The target is the RteC protein.

Target sequence: MANKRVLKRTINYICSELFSECIAASLYNGHHVNRDNMDALLSSIIVIHSNYIRRVSHVEPGMKSKVYFKSLIKDFNQQIDEVIDQINNLA

Starting nanobody, numbered sequentially along the chain: EVQLVESGGGLVQPGGSLRLSCAASGFLIIVHNMYWVRQAPGKGLEWVSEISRWYGNTKYADSVEGRFTISRDNAKNTLYLQMNSLRPEDTAVYYCAKSKDNDDDDPYEIDSRGQGTLVTVSS

A model of the two together, with the target as the first chain:
Amino acid sequence: MANKRVLKRTINYICSELFSECIAASLYNGHHVNRDNMDALLSSIIVIHSNYIRRVSHVEPGMKSKVYFKSLIKDFNQQIDEVIDQINNLA
Amino acid sequence: EVQLVESGGGLVQPGGSLRLSCAASGFLIIVHNMYWVRQAPGKGLEWVSEISRWYGNTKYADSVEGRFTISRDNAKNTLYLQMNSLRPEDTAVYYCAKSKDNDDDDPYEIDSRGQGTLVTVSS
């Protein structure tokens, strides 16, 4: 059974870590960071955070809770792995 | 690049304890199911323990339940296996492993694993 409080806390934690890592990568790499790519990546993290917090709070009508949250976690994890790859490519 | 690096193995007497560590990079351990597996000399891989993505629910093989504890430190991106009351049959190379991006209902599928750390339990 899904616990919305735990889900929201986990999303907040992950997005905060990625945002910090993105900023740290920018500061560490100095002149070699493409600013447009950095801004796009930071914006993506903010959008991901907002979208998934909202989706945890507002379950789609007609879908069983277990199925809904399982799909949400899978989709979120996939986007997070893609963001991590992009952070690593900033250098 | 995904990397998993195990450490903490060694020689220990029966009844002793060891703590294994697995440092992960290239991904966040909180978003994947994580496993400890082991391979005794001349044997196949044996699943030992797992910790679920997000919630951190733990499961153990019957042979180690009550003696081993899997845990993770999300801030250090590190997985642990606390092994107590060690027995000679626990002698093996221990690997940490990361699942592919799959559902809780799927059989675990090792996407990546480290080189392993040797645990020898001998009197």

All structures and outcomes described here are computed predictions, with no laboratory measurement behind them.

## Phe27Tyr + Trp54Pro

The binder's Trp54, in CDR2, lies against target Leu7, Thr10, Ile11, Ile73, Phe76 and Asn77 and hydrogen-bonds to the last, while Phe27 in CDR1 only grazes target Ile84. With Phe27Tyr + Trp54Pro, predicted binding deteriorates sharply relative to the parent, the best design so far. No reliable pose emerges. Proline can reproduce neither the broad indole surface nor its hydrogen bond, a likely cause, although the two replacements are not separated.

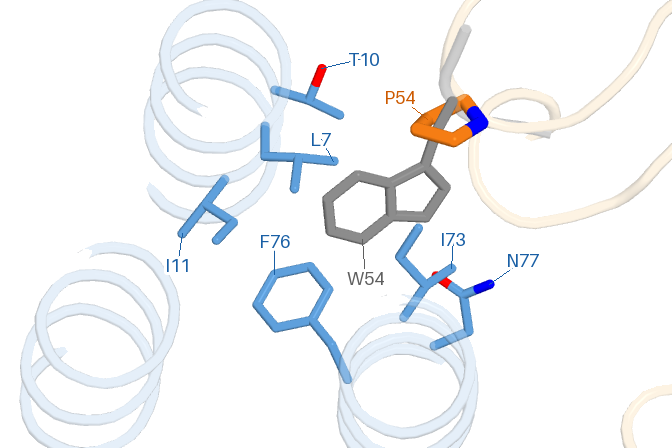
Trp54Pro is overlaid on the parent's pose, with the old side chain gray, the new one orange, and target Leu7, Thr10, Ile11, Ile73, Phe76 and Asn77 blue. Each close-up shows one of several predicted models, with close polar atoms joined by dashes; only those that persist from model to model count as bonds in the text.

## Phe27Leu + Trp54Leu

Leucine replaces both the binder's peripheral Phe27 and its closely packed Trp54. Modelled binding is far weaker than the parent's, and the complex is uncertain. Since leucine is also nonpolar, hydrophobicity alone may be insufficient at position 54.

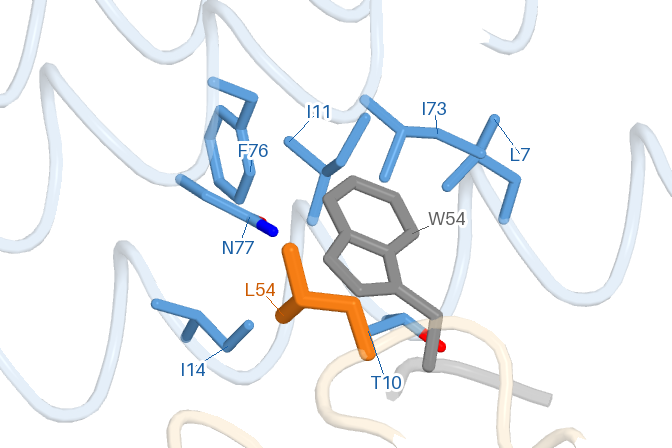
Trp54Leu is shown among target Leu7, Ile11, Ile14, Ile73, Phe76 and Asn77.

## Gly26Trp + Trp54Asn

The binder gains a tryptophan at Gly26, which skims target Ile84, and exchanges the one beside target Phe76 for asparagine. This variant is predicted to bind much less avidly than the parent. It cannot be placed reliably, but a small amide is plausibly a poor match for the largely nonpolar patch that Trp54 covers.

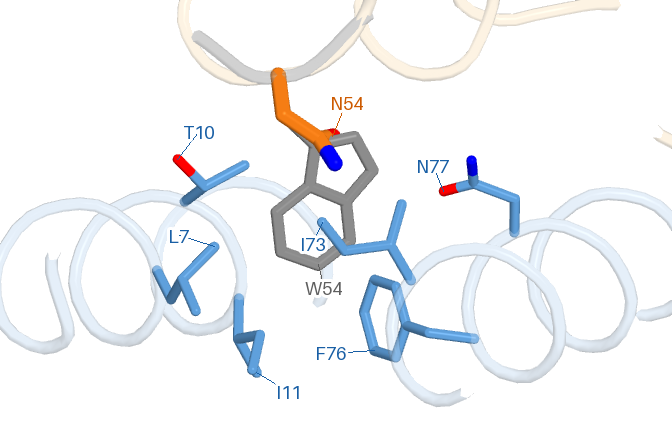
Trp54Asn is overlaid on the parent's pose near target Leu7, Ile11, Phe76 and Asn77.

## Leu28Thr + Trp54Val

Smaller, branched residues replace the binder's Leu28, which rests on target Ile84, and Trp54, which reaches from target Leu7 to Asn77. The target is expected to be bound far worse than by the parent. No dependable geometry results, and lost nonpolar surface at either position could contribute.

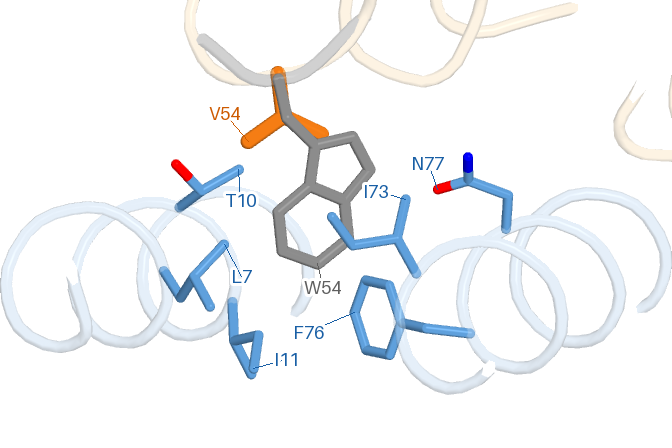
Trp54Val is overlaid on the parent's pose near target Leu7, Thr10, Ile73 and Phe76.

## Val31Thr + Tyr55Trp

The binder's Val31 touches target Asn77 and makes a backbone hydrogen bond to it. Its Tyr55 covers target Val6 and Leu7 and hydrogen-bonds to the backbone of target Asn3. With both replaced, predicted binding falls below the parent's. The pose is uncertain, so a poor fit of the larger ring at position 55 is only a possibility.

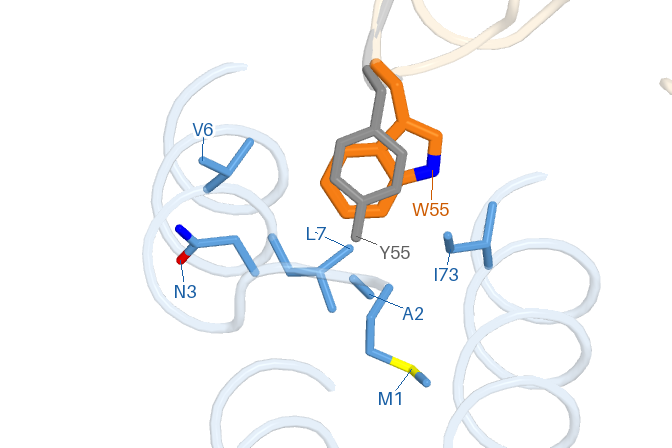
Tyr55Trp is shown beside target Asn3, Val6, Leu7 and Ile73.

## Ile30Phe + Asp105Asn

The binder's Ile30 sits against target Thr10 and Ile14, whereas Asp105 in CDR3 has no consistent partner. Computed binding of the variant is much weaker than the parent's. No credible pose is found; a rigid phenyl ring may be too bulky so close to the target helix.

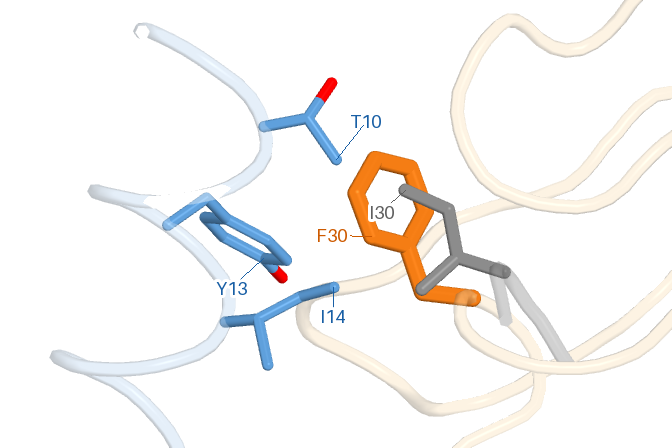
Ile30Phe is shown with target Thr10, Tyr13 and Ile14.

## Val31Thr + Arg53Leu

Threonine again replaces the binder's Val31 beside target Asn77, now with leucine for Arg53, which leans on target Ile73. This variant is predicted to bind more avidly than the parent and becomes the new parent.

Thr31 keeps valine's contacts, and Leu53 only brushes target Ile73 and Asn77. Elsewhere, the binder's Leu28 and Trp54 reach target Ile14, and its framework Ala75 gains a backbone hydrogen bond to target Tyr13. Removing a long cation near target Lys70 may let the binder settle better, though neither replacement is isolated. The tolerance of Thr31 here also casts suspicion on Tyr55Trp in the earlier pairing.

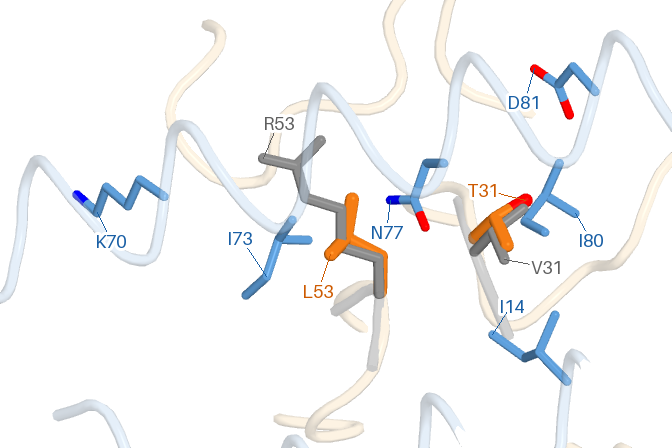
Val31Thr + Arg53Leu is shown with target Ile14, Lys70, Ile73 and Asn77.

## Asn102Asp + Asp105Glu

In the new parent, the binder's Asn102 contacts target Asn77, including through a backbone hydrogen bond, and hydrogen-bonds to target Asp81. Its Asp105 forms a salt bridge with target Lys70. After both replacements, the target is expected to be bound less well than by the parent. Asp102 merely grazes target Lys74, Glu105 has no stable partner, and the binder's Asp103 leaves that lysine. Added negative charge near target Asp81 may displace the loop.

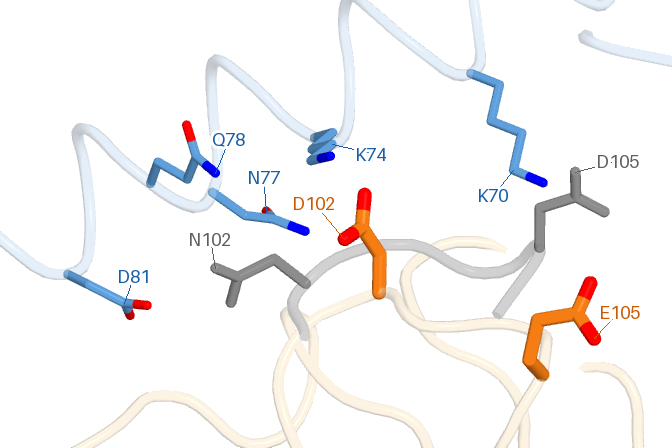
Asn102Asp + Asp105Glu is shown with target Lys70, Lys74, Asn77 and Asp81.

## Asp103His + Asp104Ser

The binder's Asp103 lies against target Lys74, and Asp104 lightly touches target Lys70. On replacing them, modelled binding deteriorates relative to the parent. His103 retains the contact, while Ser104 makes no lasting one. Removing two carboxylates probably lessens attraction to these lysines.

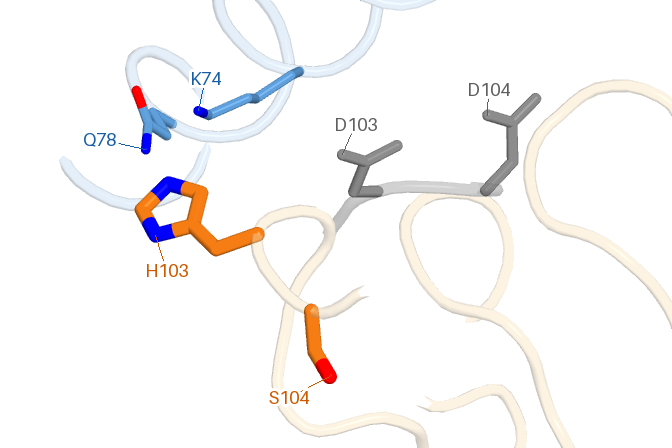
Asp103His + Asp104Ser is shown near target Lys74 and Gln78, with the parent overlaid on the variant's pose.

## Thr31His + Tyr55Trp

Larger side chains replace the binder's Thr31, against target Asn77, and Tyr55, against target Val6 and Leu7. Predicted binding is far weaker than the parent's, with no trustworthy pose. Both variants carrying Trp55 thus lose ground, although crowding by His31 could also matter here.

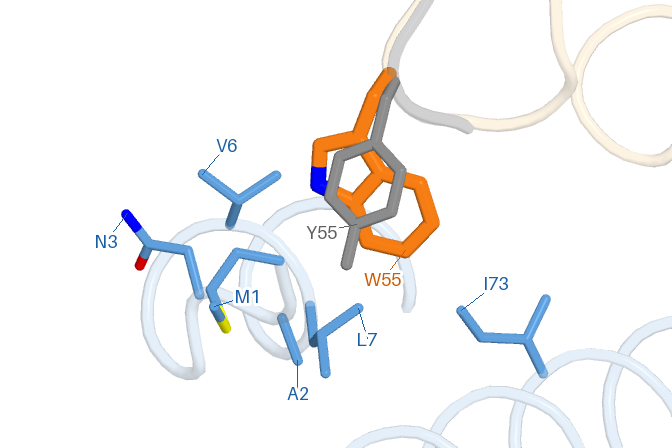
Tyr55Trp is overlaid on the parent's pose beside target Asn3, Val6 and Leu7.

## Thr31Ile + Tyr55Pro

The same binder positions, facing target Asn77 and the Val6–Leu7 pair, now receive isoleucine and proline. The variant is expected to bind far less avidly than the parent. Its placement is unresolved, but proline removes the aromatic surface and could distort the backbone next to the binder's Trp54.

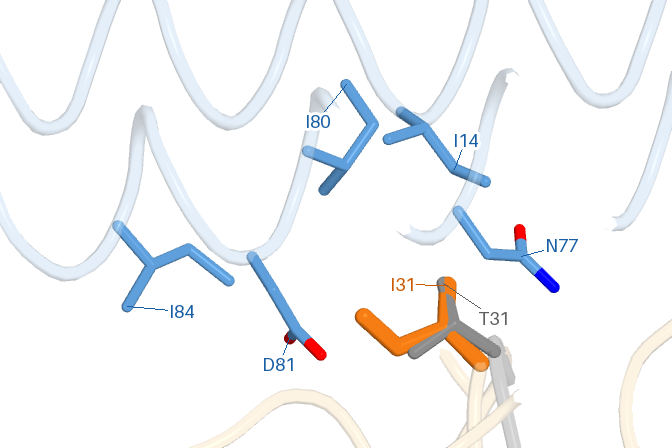
Thr31Ile is shown among target Ile14, Asn77, Ile80, Asp81 and Ile84.

## Trp54Ala + Asn102Thr

The binder's Trp54, whose contacts now include target Ile14, is replaced along with Asn102, a partner of target Asn77 and Asp81. The target is predicted to be bound much more poorly than by the parent, and no convincing complex forms. Alanine would leave the indole's space largely empty, which probably explains much of the loss.

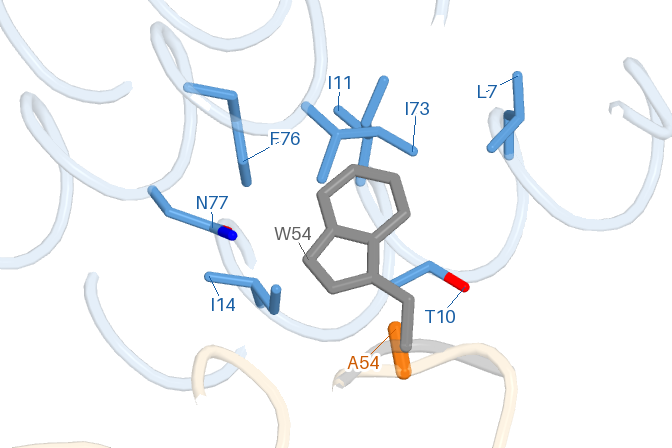
Trp54Ala is overlaid on the parent's pose among target Leu7, Ile11, Ile14, Phe76 and Asn77.

## Leu28Tyr + Trp54Met

Both replaced binder residues touch target Ile14, with Leu28 extending to target Ile84 and Trp54 covering the patch around target Phe76. Computed binding drops steeply from the parent's, leaving the pose undefined. Even a long, flexible nonpolar chain seems unable to substitute for the flat indole, though Tyr28 may add its own penalty.

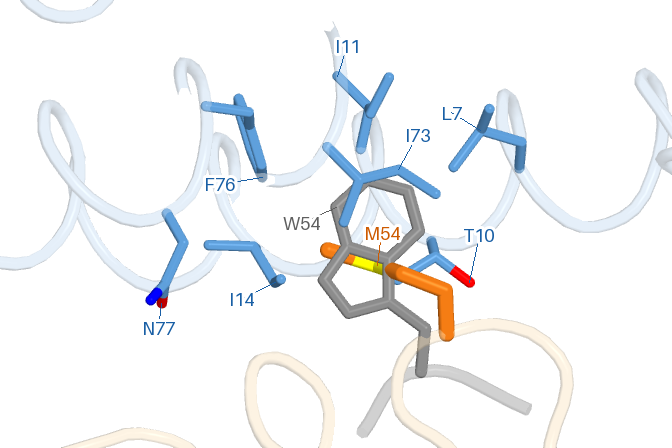
Trp54Met is shown with target Leu7, Ile11, Ile14, Ile73 and Phe76.

## His32Lys + Lys100Thr

The binder's His32 makes only marginal contact with target Asp81 in the parent, and Lys100 has no regular partner. The variant's predicted binding is stronger than the parent's, and both replacements are carried forward. Lys32 forms a salt bridge with target Asp81, while Thr100 remains unengaged. The new charge pair is the likelier cause, but an indirect effect of Thr100 cannot be excluded.

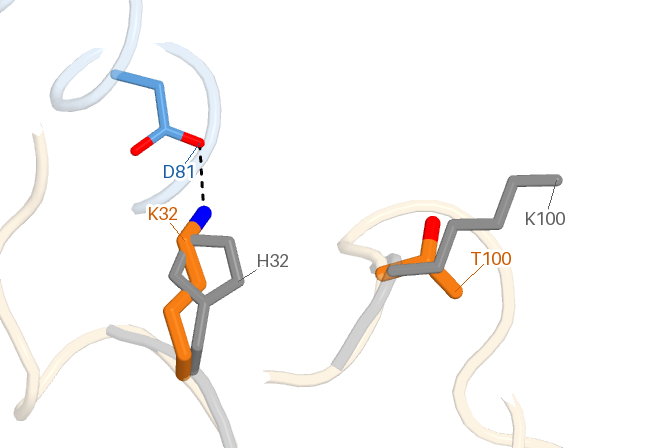
His32Lys + Lys100Thr is shown with target Asp81.

## Ile30Val + Asp101Lys

The binder's Ile30 contacts target Thr10 and Ile14, and its Asp101 lies near the like-charged target Asp81. The variant is predicted to bind less avidly than the parent. Val30 keeps only target Ile14, and Lys101 finds no steady partner. The binder's Leu28 also loses target Ile84, and Ala75 its hydrogen bond to target Tyr13. Looser packing apparently outweighs any relief of repulsion.

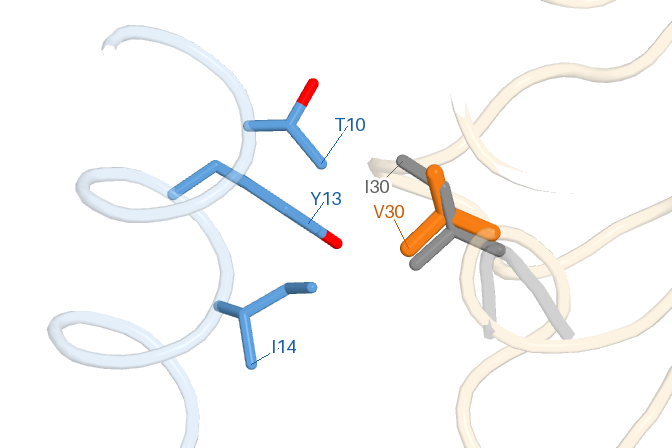
Ile30Val is shown beside target Thr10, Tyr13 and Ile14.

## Ile30Met + Thr31Tyr

Two adjacent binder residues change: Ile30, on target Thr10 and Ile14, and Thr31, on target Asn77. The target is expected to be bound far less well than by the parent. Without a reliable pose the cause is unclear, but this part of CDR1 may have room only for compact, branched side chains.

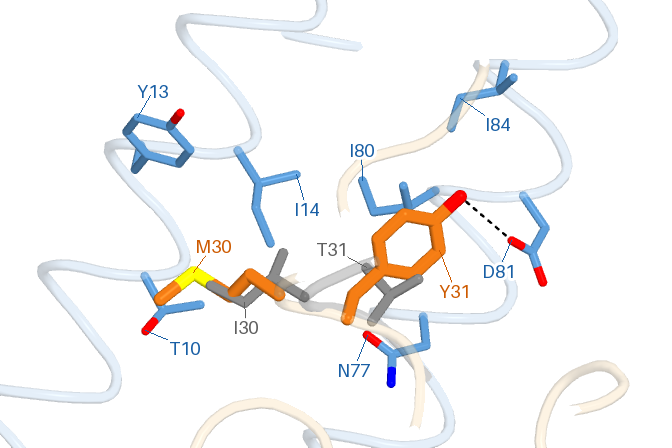
Ile30Met + Thr31Tyr is shown with target Thr10, Ile14, Asn77 and Ile80.

## Asp101Phe + Asp104Pro

This variant removes the binder's carboxylates at Asp101, near target Asp81, and Asp104, which skims target Lys70. Predicted binding holds about steady, and the parent is retained. Phe101 has no persistent contact, and Pro104 brushes target Ile73. The binder's Asn102 gains packing against target Lys74 and hydrogen bonds to target Asn77 and Gln78, while its Leu28 loses target Ile14. These changes may roughly cancel.

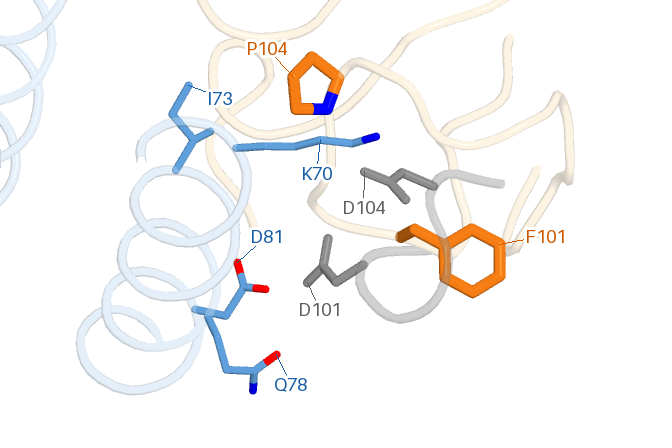
Asp101Phe + Asp104Pro is shown with target Lys70, Ile73, Gln78 and Asp81.

## Phe27Met + Thr31Leu

The binder's Phe27 just reaches target Ile84, and Thr31 lies against target Asn77. With both replaced, modelled binding is weaker than the parent's. Leu31 preserves the packing and backbone hydrogen bond and adds target Ile80, but Met27 disengages and the binder's Leu28 loses target Ile14. The added contact may come at the price of shifting CDR1.

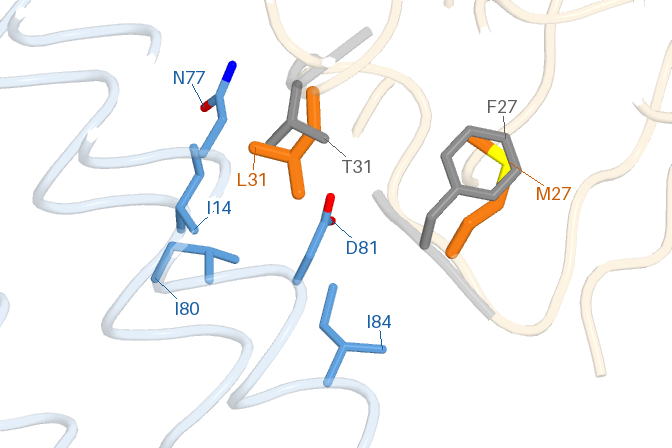
Phe27Met + Thr31Leu is shown with target Ile14, Asn77, Ile80 and Ile84.

## The resulting design

The best design carries Val31Thr + His32Lys + Arg53Leu + Lys100Thr. It is predicted to bind far better than the starting nanobody, with moderate confidence in the modelled interface.

Final sequence: EVQLVESGGGLVQPGGSLRLSCAASGFLIITKNMYWVRQAPGKGLEWVSEISLWYGNTKYADSVEGRFTISRDNAKNTLYLQMNSLRPEDTAVYYCAKSTDNDDDDPYEIDSRGQGTLVTVSS

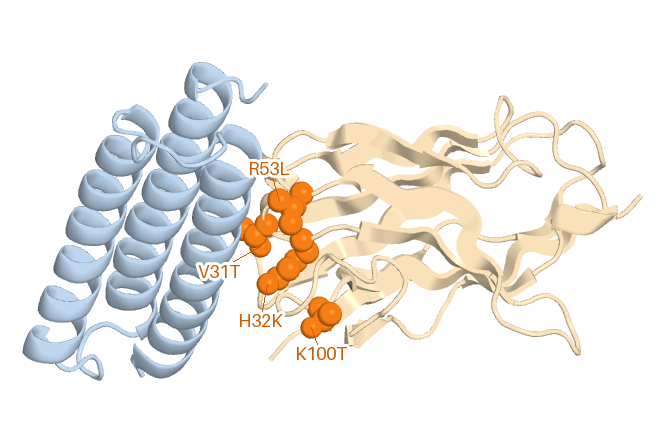
The final complex is shown with the target pale blue, the binder pale orange and the side chains that differ from the start as orange spheres.

## What the predictions favor

Because replacements always come in pairs, preferences at single positions remain inferences. The clearest is for tryptophan at binder position 54, spanning target Leu7, Thr10, Ile11, Ile14, Ile73 and Phe76 and hydrogen-bonding to target Asn77; every variant lacking it fares far worse. Around it, the predictions favor the binder's Tyr55 on target Val6 and Leu7, Ile30 on target Thr10 and Ile14, and Leu28 on target Ile14, Leu18 and Ile84. The binder's framework Asn74 and Ala75 add backbone hydrogen bonds to target Tyr13.

They also favor a compact residue such as threonine at binder position 31 against target Asn77, a lysine at 32 to pair with target Asp81, and possibly leucine over arginine at 53. In the binder, they argue against resizing Ile30, enlarging residue 31, placing tryptophan or proline at 55, adding negative charge at 102, or removing both Asp103 and Asp104 near the target's lysines.